A glutamate stands out on a β-strand of the Arabidopsis thaliana protein MLP-like protein 328 (MLP328), our target. Its carboxylate can accept hydrogen bonds, and lysines lie close by. The site continues along the strand and across to a neighbouring helix. Everything said here about binding, structures and outcomes alike, is computed rather than measured.

Target sequence: MATSGTYVTEVPLKGSAEKHYKRWRSENHLFPDAIGHHIQGVTIHDGEWDSHGAIKIWNYTCDGKPEVFKERREIDDENMAVTFRGLEGHVMEQLKVYDVIFQFIQKSPDDIICKITMIWEKQNDDMPEPSNYMKFVKSLAADMDDHVLKA

Starting nanobody: AVQLQASGGGFVQPGGSLRLSCAASGFTFSDYAMGWFRQAPGKEREFVSTISWSGDSTYYADSVKGRFTISRDNSKNTVYLQMNSLRAEDTATYYCAADEWITYSTPKEYDYWGQGTQVTVSS

The predicted pose of the binder on its target:
Amino acid sequence: MATSGTYVTEVPLKGSAEKHYKRWRSENHLFPDAIGHHIQGVTIHDGEWDSHGAIKIWNYTCDGKPEVFKERREIDDENMAVTFRGLEGHVMEQLKVYDVIFQFIQKSPDDIICKITMIWEKQNDDMPEPSNYMKFVKSLAADMDDHVLKA
Amino acid sequence: AVQLQASGGGFVQPGGSLRLSCAASGFTFSDYAMGWFRQAPGKEREFVSTISWSGDSTYYADSVKGRFTISRDNSKNTVYLQMNSLRAEDTATYYCAADEWITYSTPKEYDYWGQGTQVTVSS
Repeated sequence: MATSGTYVTEVPLKGSAEKHYKRWRSENHLFPDAIGHHIQGVTIHDGEWDSHGAIKIWNYTCDGKPEVFKERREIDDENMAVTFRGLEGHVMEQLKVYDVIFQFIQKSPDDIICKITMIWEKQNDDMPEPSNYMKFVKSLAADMDDHVLKA
Repeated sequence: AVQLQASGGGFVQPGGSLRLSCAASGFTFSDYAMGWFRQAPGKEREFVSTISWSGDSTYYADSVKGRFTISRDNSKNTVYLQMNSLRAEDTATYYCAADEWITYSTPKEYDYWGQGTQVTVSS
């Protein structure tokens, strides 16, 4: 049984990689209004909305279950990538490592890819692999697409 | 019904080359990541290489890096593995697999698996 691994996928999105990146990098306060069936709240625990190293707390629903997640983010403007490093929350009861990287790549004037990389390690061998969380973050990226264009 | 039909295996001398193909049907190929795995007799199945649905992201096991190249042609619903500089330790049954996303560095149950094609490297 695998105790650690990496998942990688690509979500096709429309519009500007910079605007999508800014949403994930700096504008998480807009998530509840945009995709409230997934994300019910985001609050700053430490830092600012747009700060490298900021700590934010997410209230979300995954597989019909409300959960809480606390992360420290790393910002890589050169690659338009933001990393959410798991600190605490329901997911951390299953995983002792849970880092999710969202990178936005412009493919053509109106087509972009959000490359999602999830680096994980189970708390123990009895825990499931985090495929449900991978499905969840894919759906966040896909569902946010229309709301970036509207903003 | 989903089918993954691997082909292109055979007997080859050390240092030789083979190109494996895996033709897919029964699902939307362009939505899936593809992978190659191998299993020698008496050993566990091991990761060889994976490629994202777009083809932009590829990953390789350390033991094959620099010698094997994964590629795909979404218009033909086919993934390939070009194997160069083959060694005796590359002898195995090679399986193609499909999943919603790339999984690498550890074995995983992929959604769909092919029957495999035998590669035998011997002098």

Numbering is sequential along each chain and follows no antibody scheme. Residues belong to the binder unless marked as the target's.

In the starting model, CDR2 surrounds that glutamate, target Glu10, with hydrogen bonds from Ser52, Ser54 and Ser57. In CDR3, Ile102 and Tyr104 pair backbone to backbone with target Val8 and Thr6, while Trp101 lies between strand and helix. Each step modifies the reference, the best design so far, which is initially this one.

## Step 1: Positions 31, 50 and 101

Asp31Glu, Thr50Ala and Trp101Tyr together rank far below the reference. Asp31 and Thr50 have no steady hold on the target, whereas Trp101 rests against target Tyr7, Thr9, Ser131, Met134, Lys135 and Lys138. A smaller ring may cover that surface poorly, but the variant cannot be placed reliably, so its contacts are unknown.

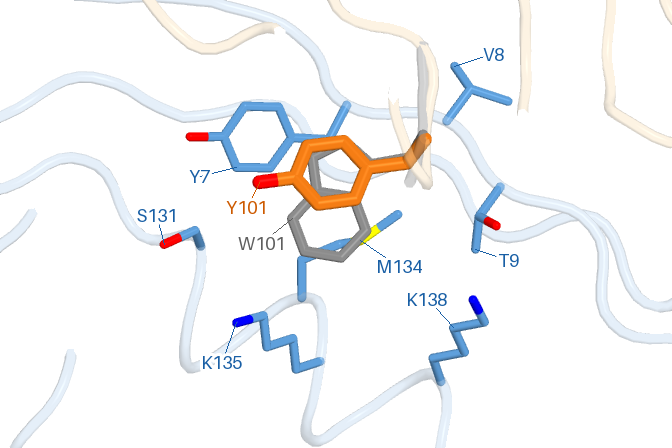
Trp101Tyr, with the old side chain gray, the new one orange, and target residues including Tyr7 and Met134 blue. In every panel, a dashed line is a polar contact in that particular model; the text goes by what most predictions agree on, which may be fewer bonds.

## Step 2: Positions 50 and 59

Thr50Ala with Tyr59Trp comes out far behind in the prediction. Tyr59 lies against target Val8, and a bulkier indole might not fit there. Without a trustworthy model of the new complex, that remains a guess.

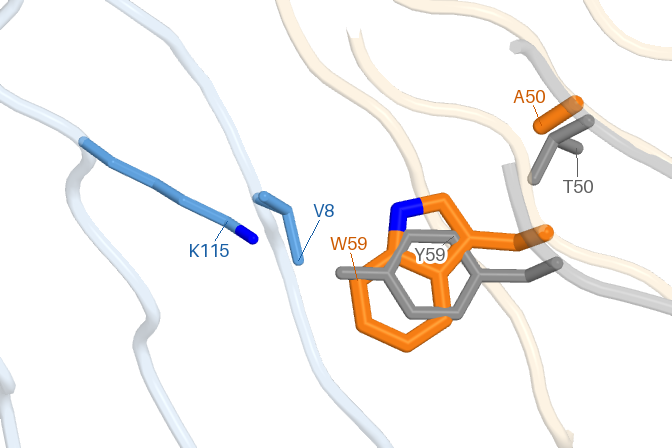
Tyr59Trp and Thr50Ala, with target Val8 and Lys115.

## Step 3: Positions 33 and 50

Ala33Val with Thr50Ala scores far below the reference. Neither original residue consistently touches the target, and no dependable binding arrangement emerges. The contacts do not explain this result.

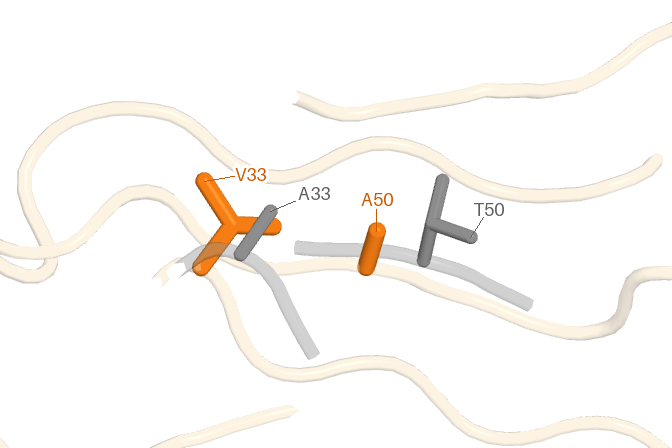
Ala33Val and Thr50Ala, with no target residue near enough to draw.

## Step 4: Positions 50 and 57

Thr50Ala with Ser57Glu ranks slightly higher and becomes the reference. Position 57 exchanges its hydrogen bond to target Glu10 for packing and a salt bridge with target Lys115. It also brings a negative charge near target Glu10, which may offset part of the gain. Ala50 makes no steady contact, and its tolerance here suggests that it does not account for the earlier losses on its own.

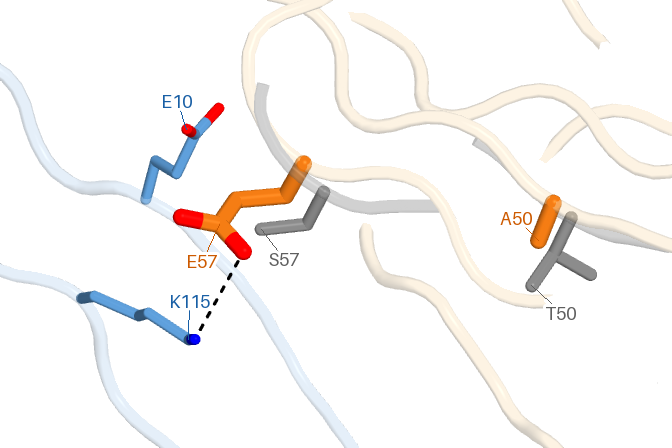
Ser57Glu and Thr50Ala, with target Glu10 and Lys115.

## Step 5: Positions 57 and 101

Combining Glu57Ser and Trp101Leu is expected to hurt greatly. The salt bridge to target Lys115 is given up, and the variant finds no convincing placement. Since serine serves at 57 in the starting design, suspicion falls on leucine, which lacks the broad, flat face of tryptophan.

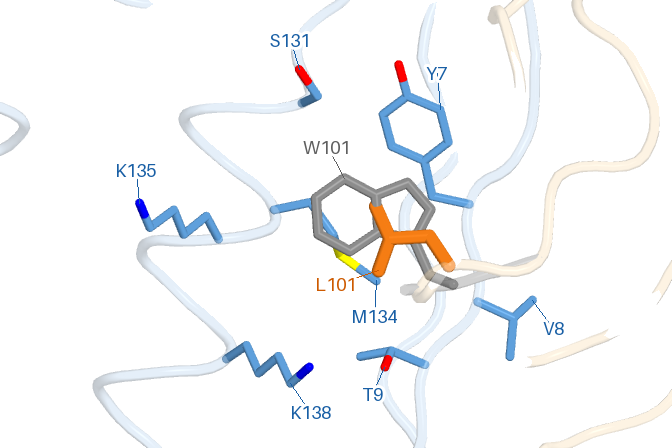
Trp101Leu among target residues including Tyr7, Thr9 and Met134.

## Step 6: Positions 57, 101 and 105

Glu57Ser, Trp101Tyr and Ser105Gly come out about level with the reference, which stays. Ser57 recovers its hydrogen bond to target Glu10. Tyr101 still meets target Tyr7, Thr9 and Met134, but no longer Ser131, Lys135 or Lys138. Gly105, like the serine, only grazes the target. Elsewhere Glu100 gains a salt bridge to target Lys138, so gains and losses may be cancelling.

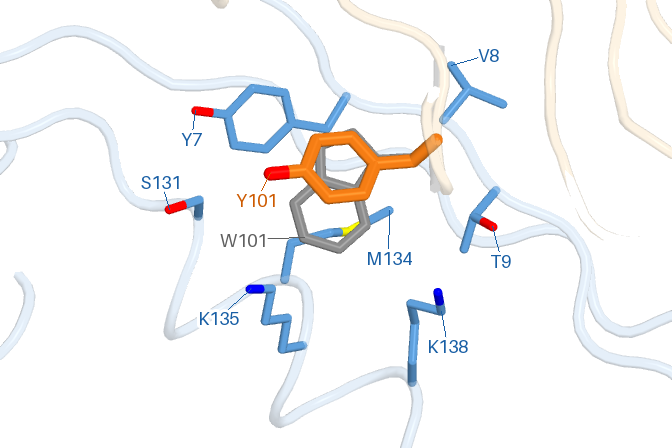
Trp101Tyr, with target residues including Tyr7, Thr9, Met134 and Lys138.

## Step 7: Positions 57, 101 and 106

With Glu57Ser, Trp101Tyr and Thr106Ser, the design ranks far lower. Thr106 only brushes target Ala2 and Glu129, and the new complex is too uncertain to read. The contrast with step 6 suggests that tolerance of Tyr101 depends on the rest of the loop, perhaps on glycine at 105.

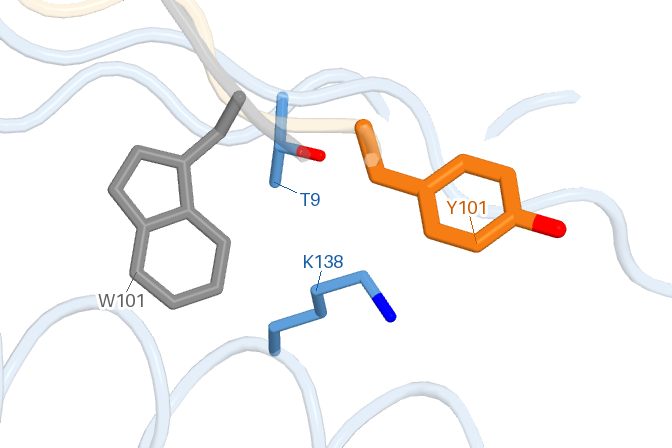
Trp101Tyr, with the old binder laid onto the new pose, beside target Thr9 and Lys138.

## Step 8: Positions 57 and 103

Glu57Ser with Thr103Arg scores below the reference. Thr103 simply leans on target Tyr7. Arginine keeps that contact, hydrogen-bonds to target Tyr7 and Ser131, and forms a salt bridge with target Glu129. Meanwhile, position 57 trades its bridge to target Lys115 for the hydrogen bond to target Glu10. These contacts do not readily explain the drop: an interface can look richer and still rank lower.

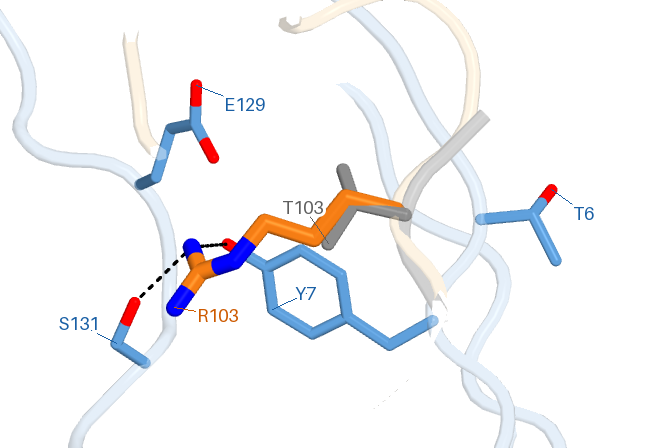
Thr103Arg, with target Thr6, Tyr7, Glu129 and Ser131.

## Step 9: Positions 57 and 105

Glu57Ser and Ser105Gly come out ahead in the prediction, and both are carried forward. Ser57 again bonds to target Glu10. Gly105 hardly meets the target, but its neighbour Thr106 gains backbone pairing with target Ser4, and Glu109 no longer sits near the like charge of target Glu129. Glycine permits backbone angles that other residues resist, which may let the loop settle.

This design differs from that of step 6 only in retaining Trp101, so the comparison favors tryptophan over tyrosine.

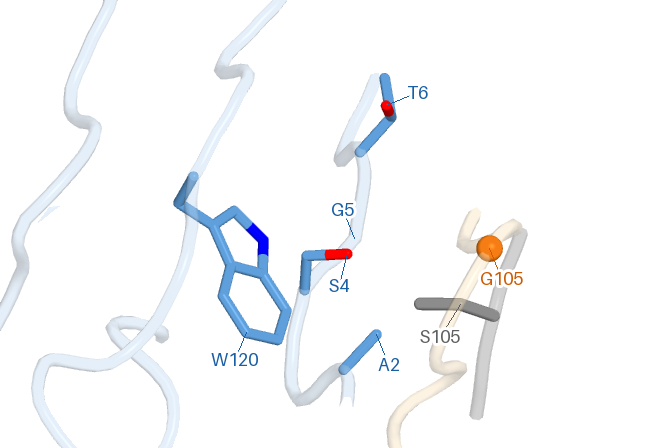
Ser105Gly near target residues including Ser4, Gly5 and Thr6.

## Step 10: Positions 101, 105 and 109

Trp101Tyr, Gly105Ser and Glu109Gln fall far behind in the prediction. The indole that covers target Tyr7, Thr9, Ser131 and Met134 is removed, while Glu109 has no steady contact to lose. No reliable complex results, as with every earlier variant that combines Tyr101 with Ser105.

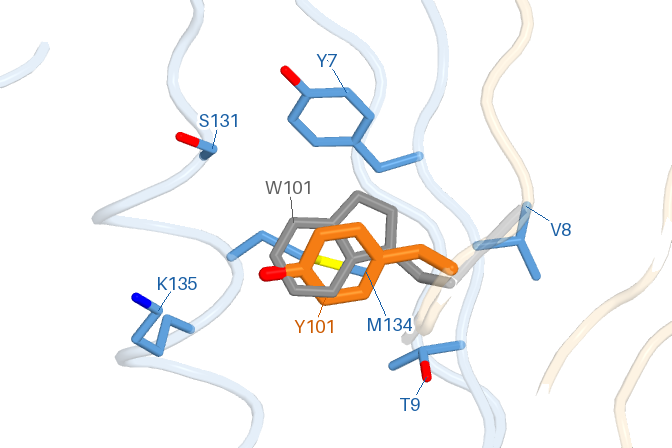
Trp101Tyr beside target residues including Tyr7, Ser131 and Met134.

## Step 11: Positions 57, 103 and 104

Ser57Thr, Thr103Arg and Tyr104Leu score above the reference and are all adopted. Threonine preserves the hydrogen bond to target Glu10. Arg103 adds a hydrogen bond to target Tyr7 and a salt bridge to target Glu129. Leu104 loses the tyrosine's contact with target Val8 but keeps the backbone bond to target Thr6, which needs no aromatic ring. Arginine also appears in the lower-ranked step 8, so the credit belongs to the combination.

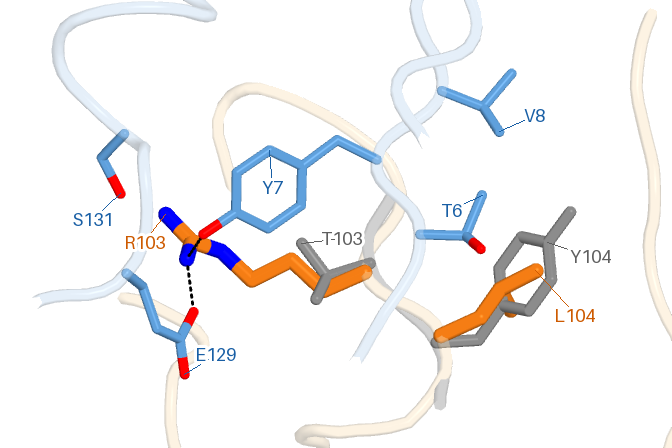
Thr103Arg and Tyr104Leu, with target residues including Thr6, Tyr7 and Glu129.

## Step 12: Positions 31, 33 and 104

Together, Asp31Glu, Ala33Ser and Leu104Tyr are expected to hurt. Positions 31 and 33 have no lasting target contact before or after, and tyrosine engages target Thr6 just as leucine does. The contacts leave the loss unexplained.

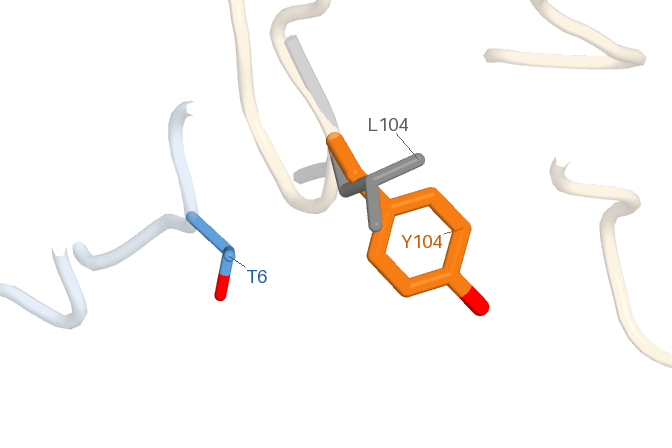
Leu104Tyr beside target Thr6.

## Step 13: Positions 53, 54 and 57

Trp53Tyr, Ser54Arg and Thr57Tyr rank far lower. Tyr53 keeps the bond to the backbone of target Glu10 but loses contact with target Pro12. Arg54 reaches target Asp111 for a salt bridge and bonds to target Glu10 through its own backbone. Tyr57 lies against target Glu10, Ile113 and Lys115 without the threonine's hydrogen bond. A plausible reading is that large side chains dismantle the cluster of short hydroxyl donors around the carboxylate.

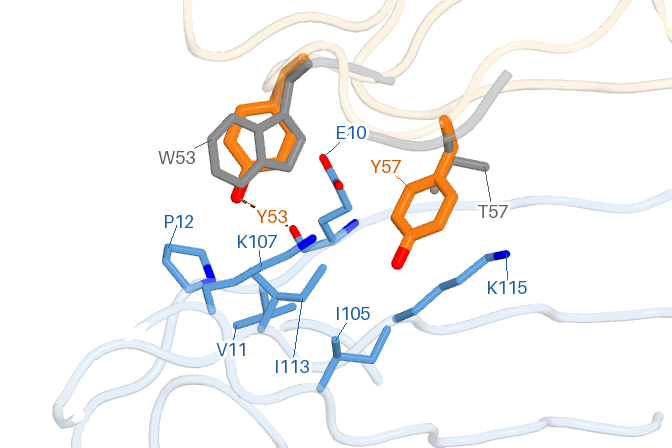
Thr57Tyr and Trp53Tyr, with target residues including Glu10, Pro12 and Lys115.

## Step 14: Positions 53, 56, 103 and 109

The set Trp53His, Asp56Arg, Arg103Tyr and Glu109His scores below the reference. His53 loses the tryptophan's packing against target Glu10 and Pro12. Arg56 puts a positive charge beside target Lys107, where aspartate makes a salt bridge. Tyr103 touches target Tyr7 and Trp120 but cannot form the bridge to target Glu129. His109 removes a like-charge pairing with that same glutamate, apparently too little to compensate.

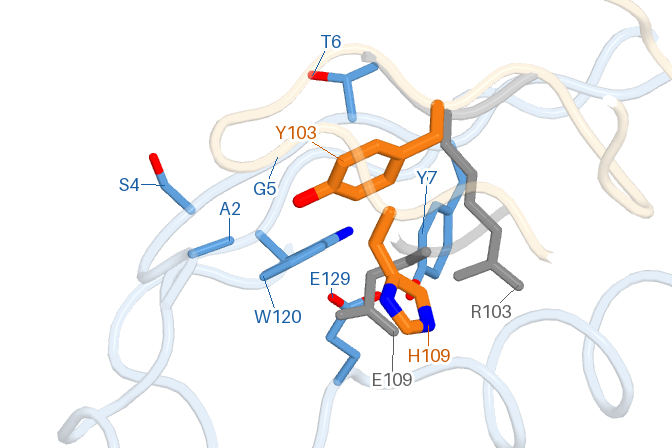
Arg103Tyr and Glu109His, with target residues including Tyr7, Trp120 and Glu129.

## Step 15: Positions 31, 54, 106 and 108

Asp31Glu, Ser54Thr, Thr106Ser and Lys108Asp are together expected to help, and all enter the reference. Thr54 keeps the hydrogen bond to target Glu10 and adds packing, presumably through its extra methyl group. Ser106 stays against target Trp120 and now hydrogen-bonds to target Glu129. Positions 31 and 108 make no steady contact in either form. Finer fitting of the hydroxyl groups could explain the gain, although no substitution is tested alone.

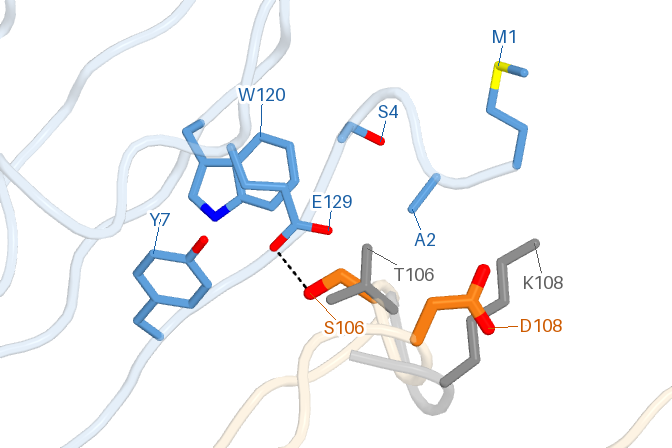
Thr106Ser and Lys108Asp, with target residues including Trp120 and Glu129.

## Step 16: Positions 54 and 98

Thr54Ser with Ala98Arg comes out slightly behind in the prediction. Serine retains the hydrogen bond to target Glu10 but loses the packing, and Asp56 now lies close to that like charge. Neither residue at 98 steadily engages the target. This fits a small preference for Thr54, though an indirect effect of arginine is also possible.

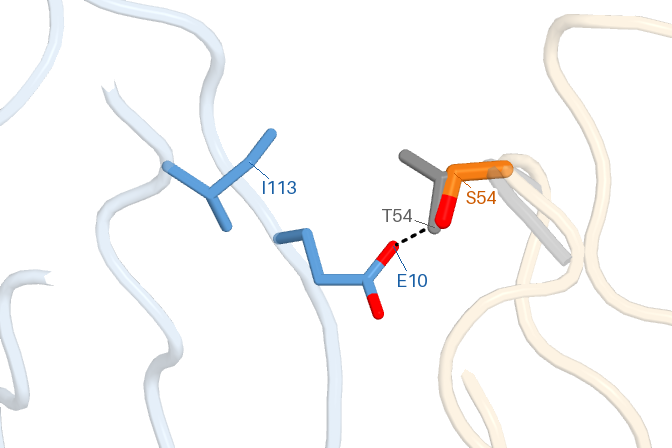
Thr54Ser, with target Glu10 and Ile113.

## Step 17: Position 56

Asp56Gln alone ranks lower. Glutamine still touches target Lys107 and hydrogen-bonds to it, but the salt bridge is gone, and Trp101 loses contact with target Lys135. With a single substitution the attribution is clean, and the likely reason is that a neutral amide partners lysine less well than a carboxylate does.

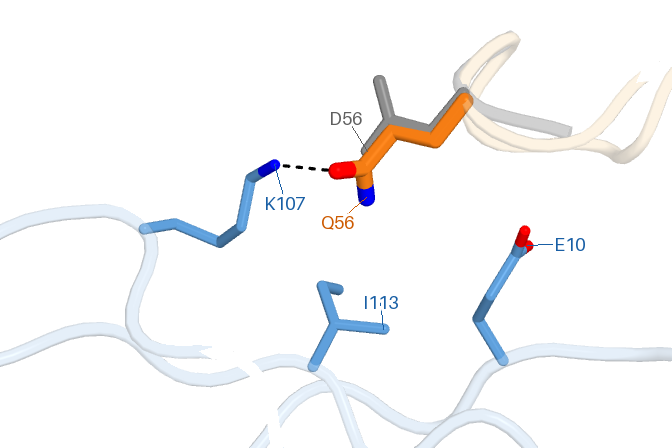
Asp56Gln, with target Glu10, Lys107 and Ile113.

## Step 18: Positions 54 and 109

Thr54Ser with Glu109Gln scores about the same as the reference, and neither is kept. Ser54 again loses packing against target Glu10. Gln109 stays against target Glu129 without the charge conflict and also touches target Met1. A small loss and a small gain may cancel, or neither may matter much.

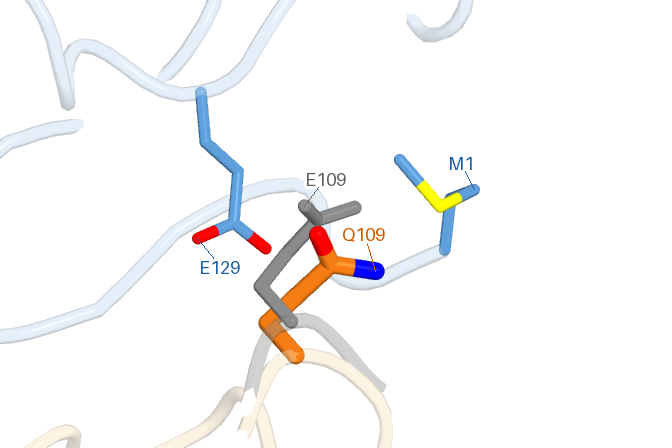
Glu109Gln, with target Met1 and Glu129.

## What MLP328 wants from a binder

The best design overall comes from step 15 and ranks far above the start, with a confidently predicted interface. It carries Asp31Glu, Thr50Ala, Ser54Thr, Ser57Thr, Thr103Arg, Tyr104Leu, Ser105Gly, Thr106Ser and Lys108Asp.

Final sequence: AVQLQASGGGFVQPGGSLRLSCAASGFTFSEYAMGWFRQAPGKEREFVSAISWTGDTTYYADSVKGRFTISRDNSKNTVYLQMNSLRAEDTATYYCAADEWIRLGSPDEYDYWGQGTQVTVSS

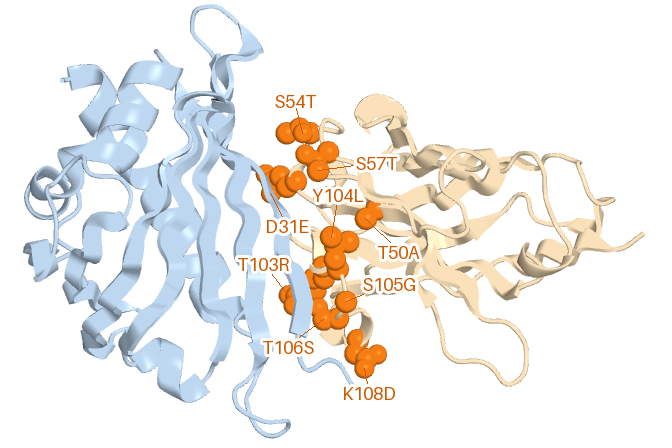
The whole final complex, with the target pale blue, the binder pale orange, and side chains that differ from the start as orange spheres.

In CDR2, the predictions favor short hydroxyl side chains at 52, 54 and 57 around target Glu10, although glutamate at 57 is workable, reaching target Lys115. They favor an aspartate at 56 facing target Lys107. The best design also keeps Trp53 over target Pro12 and Tyr59 against target Val8.

In CDR3, they favor tryptophan at 101 spanning strand and helix, with backbone pairing from 102 and 104 to target Val8 and Thr6. Glycine at 105 appears to suit this loop. Arg103 and Ser106 offer target Glu129 a positive charge and a hydrogen bond, though their support, like that for Leu104, comes only from combined substitutions.

The predictions argue against shrinking Trp101, crowding target Glu10 with large side chains, and removing or reversing the negative charge at 56.